Side-chain substitutions in a nanobody against an AraC family regulator

The site on this AraC family transcriptional regulator from Alteromonas sp. KUL49 posed a problem of mixed chemistry. Its helices and loops placed aromatic and aliphatic side chains beside charged ones, so a binder had to cover greasy surface while leaving polar groups with water or a partner. All structures and effects on binding described here came from computational prediction, not laboratory measurement.

Target sequence: MGVTTILEKPVSDQILVSRLKHLLDVNHYSKMLEAARCNMNAKTPVKSYLNIPDFNNEKDLNFYLKFIAVLEKNYKDETFNRAQAADQMLISVRQLNRRLSDLFEYNFTEFLSRFRIDKAVKALEKGGAIMDLSLDVGFGTPTYFSTTFKRVTGLPPKKFQEAFFGSQSSQKKA

Starting nanobody sequence: QVQLVESGGGLVQVGGSLRLSCVVSGSISKLYNIGWYRQAPGKRREMVADILMFGAIVYAGSVKGRFTISRDNAKKTSYLQMNNVKPEDTGVYYCRLRSKGDYWGQGTQVTVSS

Residues are numbered sequentially along each chain, not by an antibody scheme. At the start, the binder's CDR2 lay across target F111, R114, F115, D118 and V121, with CDR1 and CDR3 alongside. Each mutant was compared with the parent sequence, meaning the best design up to that point.

When L52Q was introduced into the binder, predicted binding weakened sharply. The leucine, in CDR2, had rested against target D118 and V121. The mutant could not be placed reliably, but a polar amide was plausibly a poor partner for the valine.

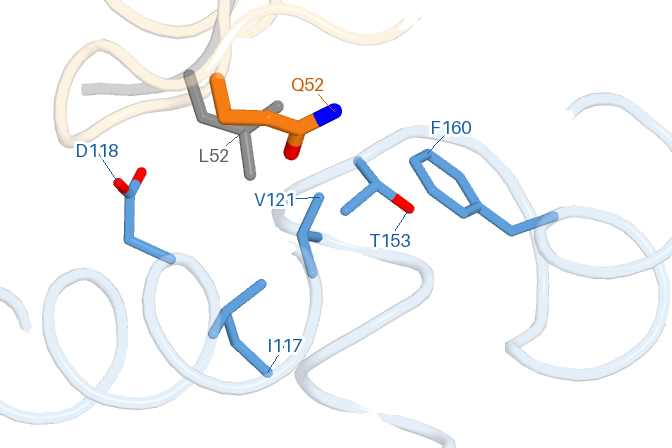
L52Q overlaid on the parent pose near target D118 and V121, with the old side chain gray, the new one orange and target residues blue. Dashes in these pictures mark polar contacts in a single prediction; the text goes by what most predictions agree on, which may be fewer bonds.

The thing to know about L52R is that it greatly weakened the modelled interaction. Arginine might have paired with target D118, yet no dependable pose emerged. Together with the glutamine result, this suggested that the position needed a nonpolar side chain.

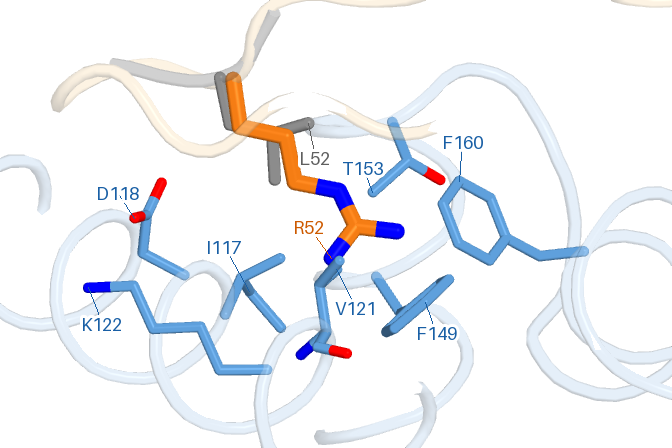
L52R overlaid on the parent pose near target D118, V121 and K122.

With L31I and Y32R in CDR1, the binder was expected to bind far less avidly. Binder L31 had made no consistent contact, while Y32 had leaned on target Y106. Loss of that aromatic pairing was a possible cause, but the pose was uncertain and neither substitution was tested alone.

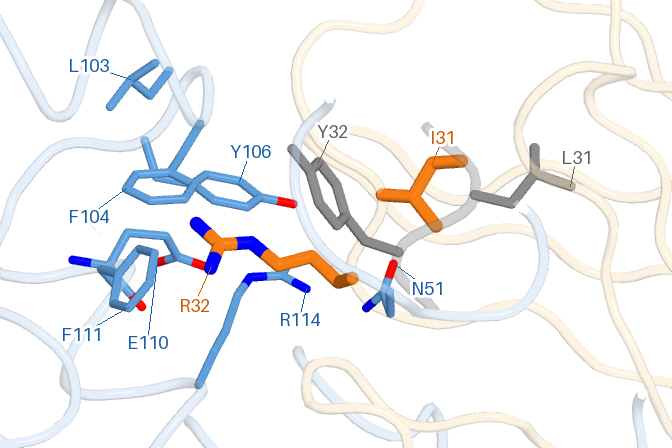
L31I and Y32R overlaid on the parent pose near target F104, Y106 and F111.

With K30R in CDR1 and G55Y in CDR2, predicted affinity rose, and both entered the parent sequence. The old residues had only grazed the target. In a shifted pose, binder R30 lay against target P53, F55 and F104 and hydrogen-bonded to the backbone of D54 and L103, while binder Y55 reached target M32 and L50. Binder L31 also gained target F111, and framework K64 formed a salt bridge with target E125. The wider footprint probably helped, though the credit could not be divided between the substitutions.

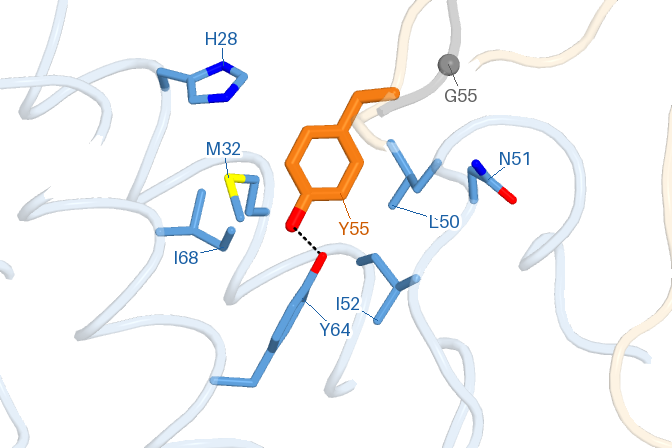
G55Y with target M32, L50 and neighbouring residues.

When M53F and Y55I were introduced into CDR2, computed binding became much weaker. Binder M53 had contacted target Y106 and R114, with backbone hydrogen bonds to N51 and D118, and binder Y55 had covered target M32 and L50. No trustworthy pose remained. A rigid ring at 53, a shorter branched chain at 55, or both could have spoiled the fit.

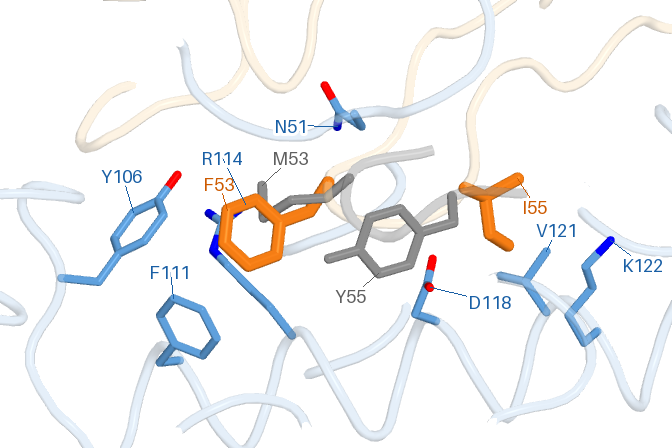
M53F and Y55I with target N51, Y106, R114 and D118.

The main point about F54W was that it severely weakened the predicted interaction. This CDR2 phenylalanine had nestled among target I68, F111, R114, F115 and D118, its backbone hydrogen-bonded to D118. The mutant had no reliable placement, suggesting that the pocket could not accept the larger indole.

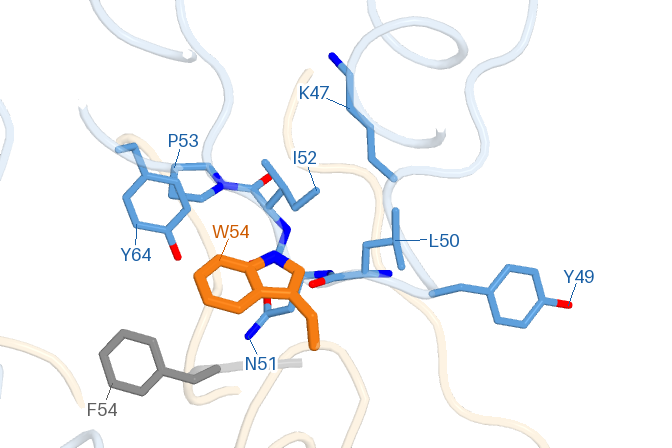
F54W overlaid on the parent pose, with target Y49, L50, N51 and Y64.

With N33D in CDR1, the binder was predicted to bind more avidly, and the substitution was kept. The asparagine had by then no stable contact, and the aspartate only brushed target V152. Attraction to nearby target R114 was conceivable, but the contacts did not explain the gain. Some even disappeared, including that of binder Y55 with target M32.

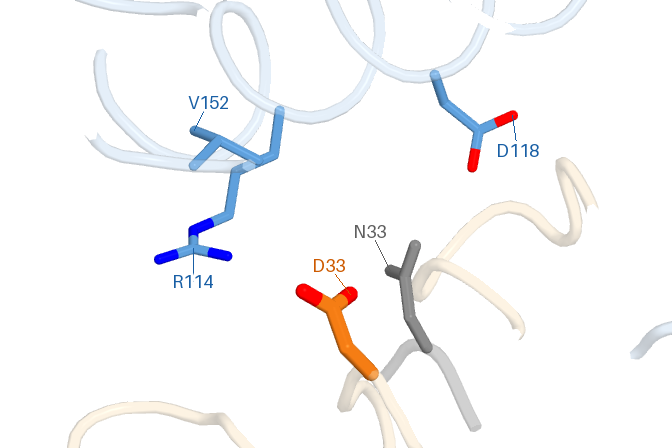
N33D with target R114, D118 and V152.

With F54T and Y59N in CDR2, modelled affinity fell steeply. The threonine kept target F115 and added a hydrogen bond to D118, but lost I68, F111 and R114 as the pose moved. Binder position 59 made only glancing contact before and after. Emptying the hydrophobic pocket seemed the likelier cause, although the pairing left that unproven.

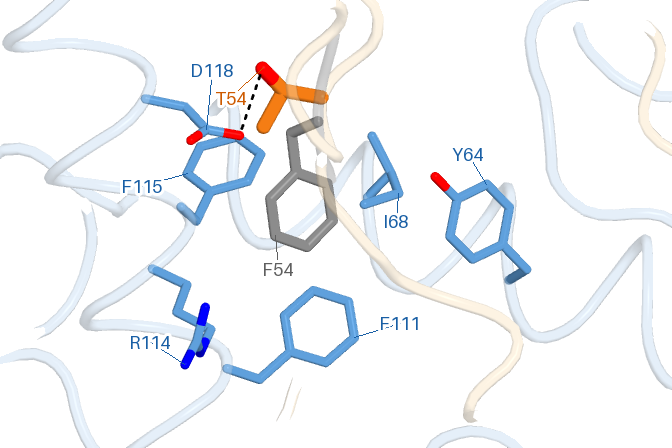
F54T with target I68, F111, R114, F115 and D118.

When L31Y was introduced into CDR1, predicted binding dropped greatly. The leucine had fitted among target P53, Y64, F104 and F111, with a backbone hydrogen bond to Y106. Tyrosine contacted only target F104 and Y106, and neighbouring binder R30 lost its hold on target F55 and L103. The ring was probably too bulky for the space.

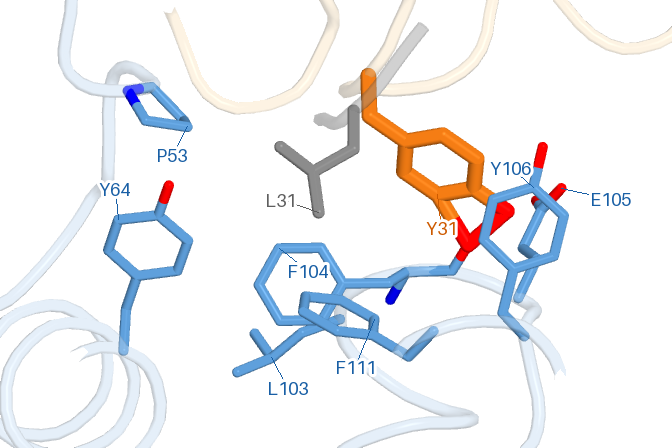
L31Y with target P53, Y64, F104, Y106 and F111.

The thing to know about L52F is that it strengthened the computed interaction, so it joined the parent sequence. Where leucine had met target D118 and V121, phenylalanine kept V121 and reached T153 and F160. A larger nonpolar group apparently suited this patch, consistent with the poor showing of glutamine and arginine.

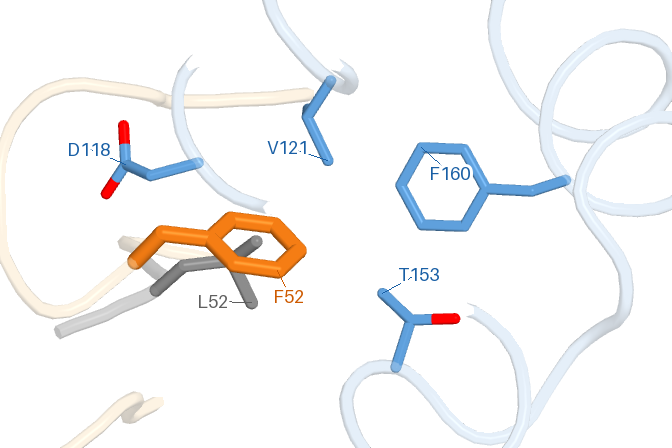
L52F with target D118, V121, T153 and F160.

With V58F in CDR2, the binder was expected to bind much as before, and the parent sequence stood. Valine had contacted target F160 and F165, whereas the ring met F160, A163 and F164. Binder framework residue M47 switched from target F164 to F160. One set of hydrophobic contacts seemed to have been traded for a comparable one.

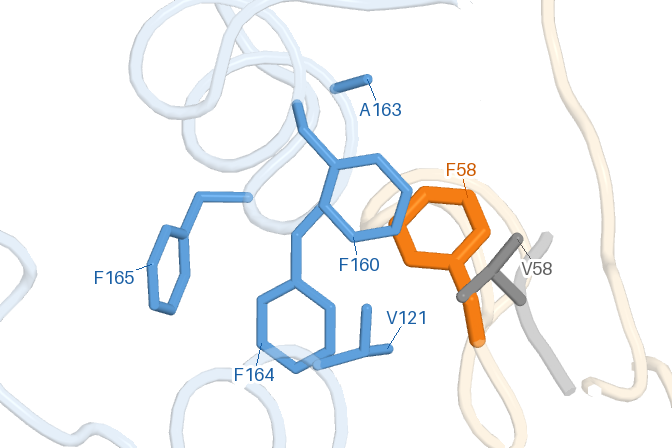
V58F with target F160, A163, F164 and F165.

With M53H, predicted affinity stayed about where it was, and methionine was retained. Histidine preserved the backbone hydrogen bond to target N51 but exchanged Y106 and R114 for contact with P53 and a hydrogen bond to Y64. Binder L31 made roughly the opposite exchange, so the two side chains may have compensated for each other.

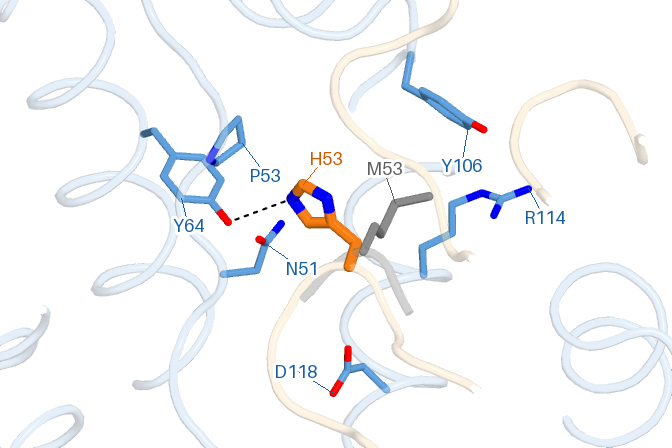
M53H with target N51, P53, Y64, Y106 and R114.

When S99W was introduced into CDR3, modelled binding hardly changed, and the substitution was not kept. The backbone hydrogen bond to target R114 survived, and the indole settled against E105 and Y106. Binder K100 lost target Y106, however, which perhaps cancelled the gain.

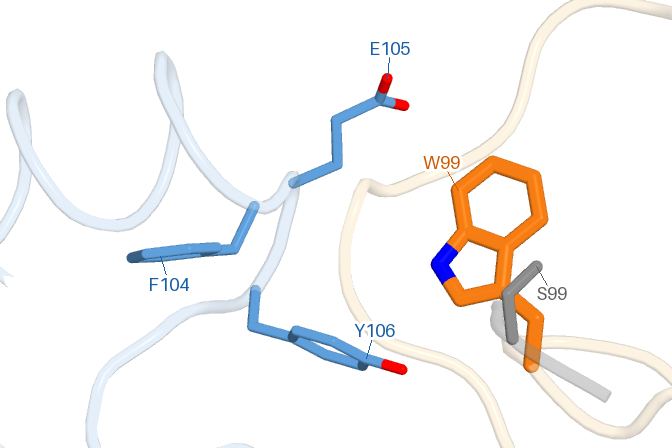
S99W with target F104, E105 and Y106.

The finding for R30S was that it weakened the predicted interaction. Arginine had spanned target P53, F55 and F104 and hydrogen-bonded to the L103 backbone, whereas serine merely skimmed N51, I52 and P53. In CDR2, binder F54 lost a backbone hydrogen bond with target N51, and binder Y55 lost its contact and hydrogen bond with target E72. The long side chain therefore appeared to steady the interface beyond its own loop.

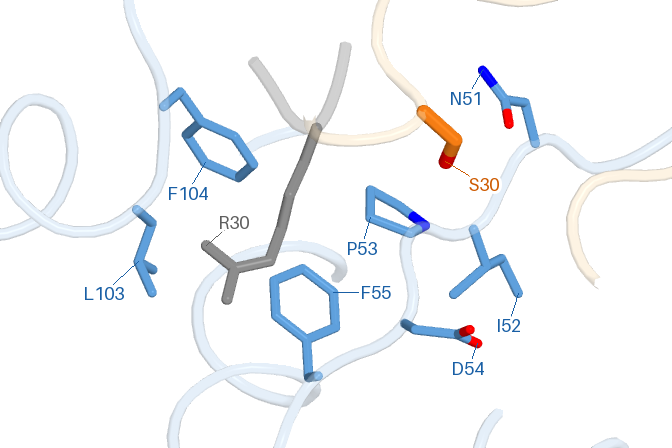
R30S with target P53, F55, L103 and F104.

With V58E in CDR2 and R98N in CDR3, the binder was predicted to bind far less avidly. The valine had sat against target F160 and F165, and the arginine against target T153 with a hydrogen bond to the V152 backbone. Without a credible pose, the cost of placing a charge on an aromatic patch could not be separated from that of shortening the arginine.

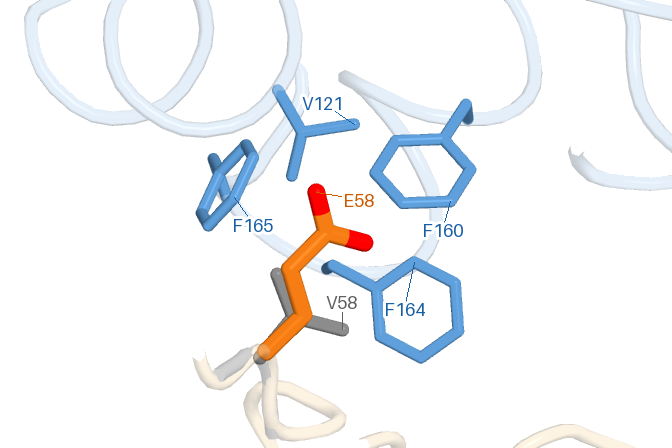
V58E overlaid on the parent pose near target F160, F164 and F165.

With M53Y and F54T, computed affinity fell sharply. Binder M53 had lain against target Y106 and R114, and binder F54 had filled the pocket around target F111 and F115. The mutant's placement was uncertain. Both threonine at 54 and a six-membered ring at 53 had appeared in earlier, much weaker pairs, so either could have contributed.

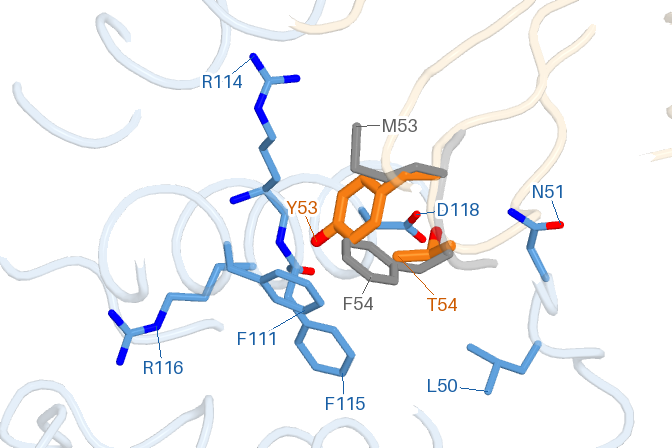
M53Y and F54T overlaid on the parent pose near target F111, R114, F115 and D118.

The best design overall carried K30R, N33D, L52F and G55Y. It was predicted to bind far better than the starting nanobody, with a confidently modelled interface.

Final sequence: QVQLVESGGGLVQVGGSLRLSCVVSGSISRLYDIGWYRQAPGKRREMVADIFMFYAIVYAGSVKGRFTISRDNAKKTSYLQMNNVKPEDTGVYYCRLRSKGDYWGQGTQVTVSS

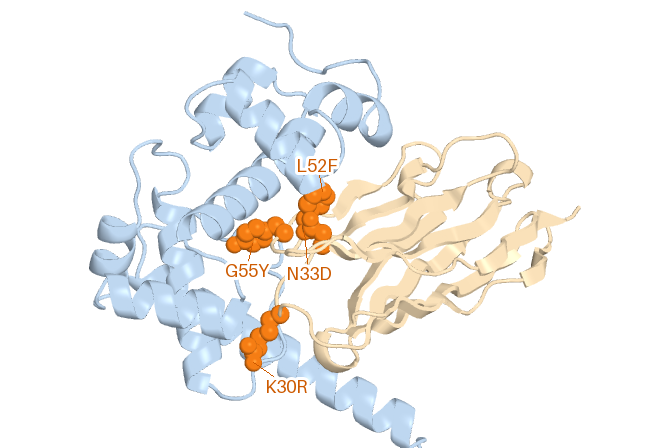
The whole final complex, with the target pale blue, the binder pale orange and the side chains that differ from the start as orange spheres.

The predictions favored a closely fitted hydrophobic centre in CDR2. Binder F54 occupied the pocket lined by target I68, F111 and F115, binder F52 covered target V121, T153 and F160, and the loop's backbone hydrogen-bonded to target N51 and D118. Binder Y55, never tested alone, ended against target Y49, L50, F115 and K119, with a hydrogen bond to E72. In CDR1, they favored a long arginine at 30, leucine over tyrosine at 31 and, for unclear reasons, aspartate at 33. Binder positions 53, 58 and 99 tolerated histidine, phenylalanine and tryptophan respectively, without benefit.

The predictions disfavored polar or charged residues at binder position 52, oversized rings at 31 and 54, and serine at 30. On the weaker evidence of paired substitutions, they also argued against shrinking F54, putting phenylalanine or tyrosine at 53, or placing a charge at 58 against the target's phenylalanines.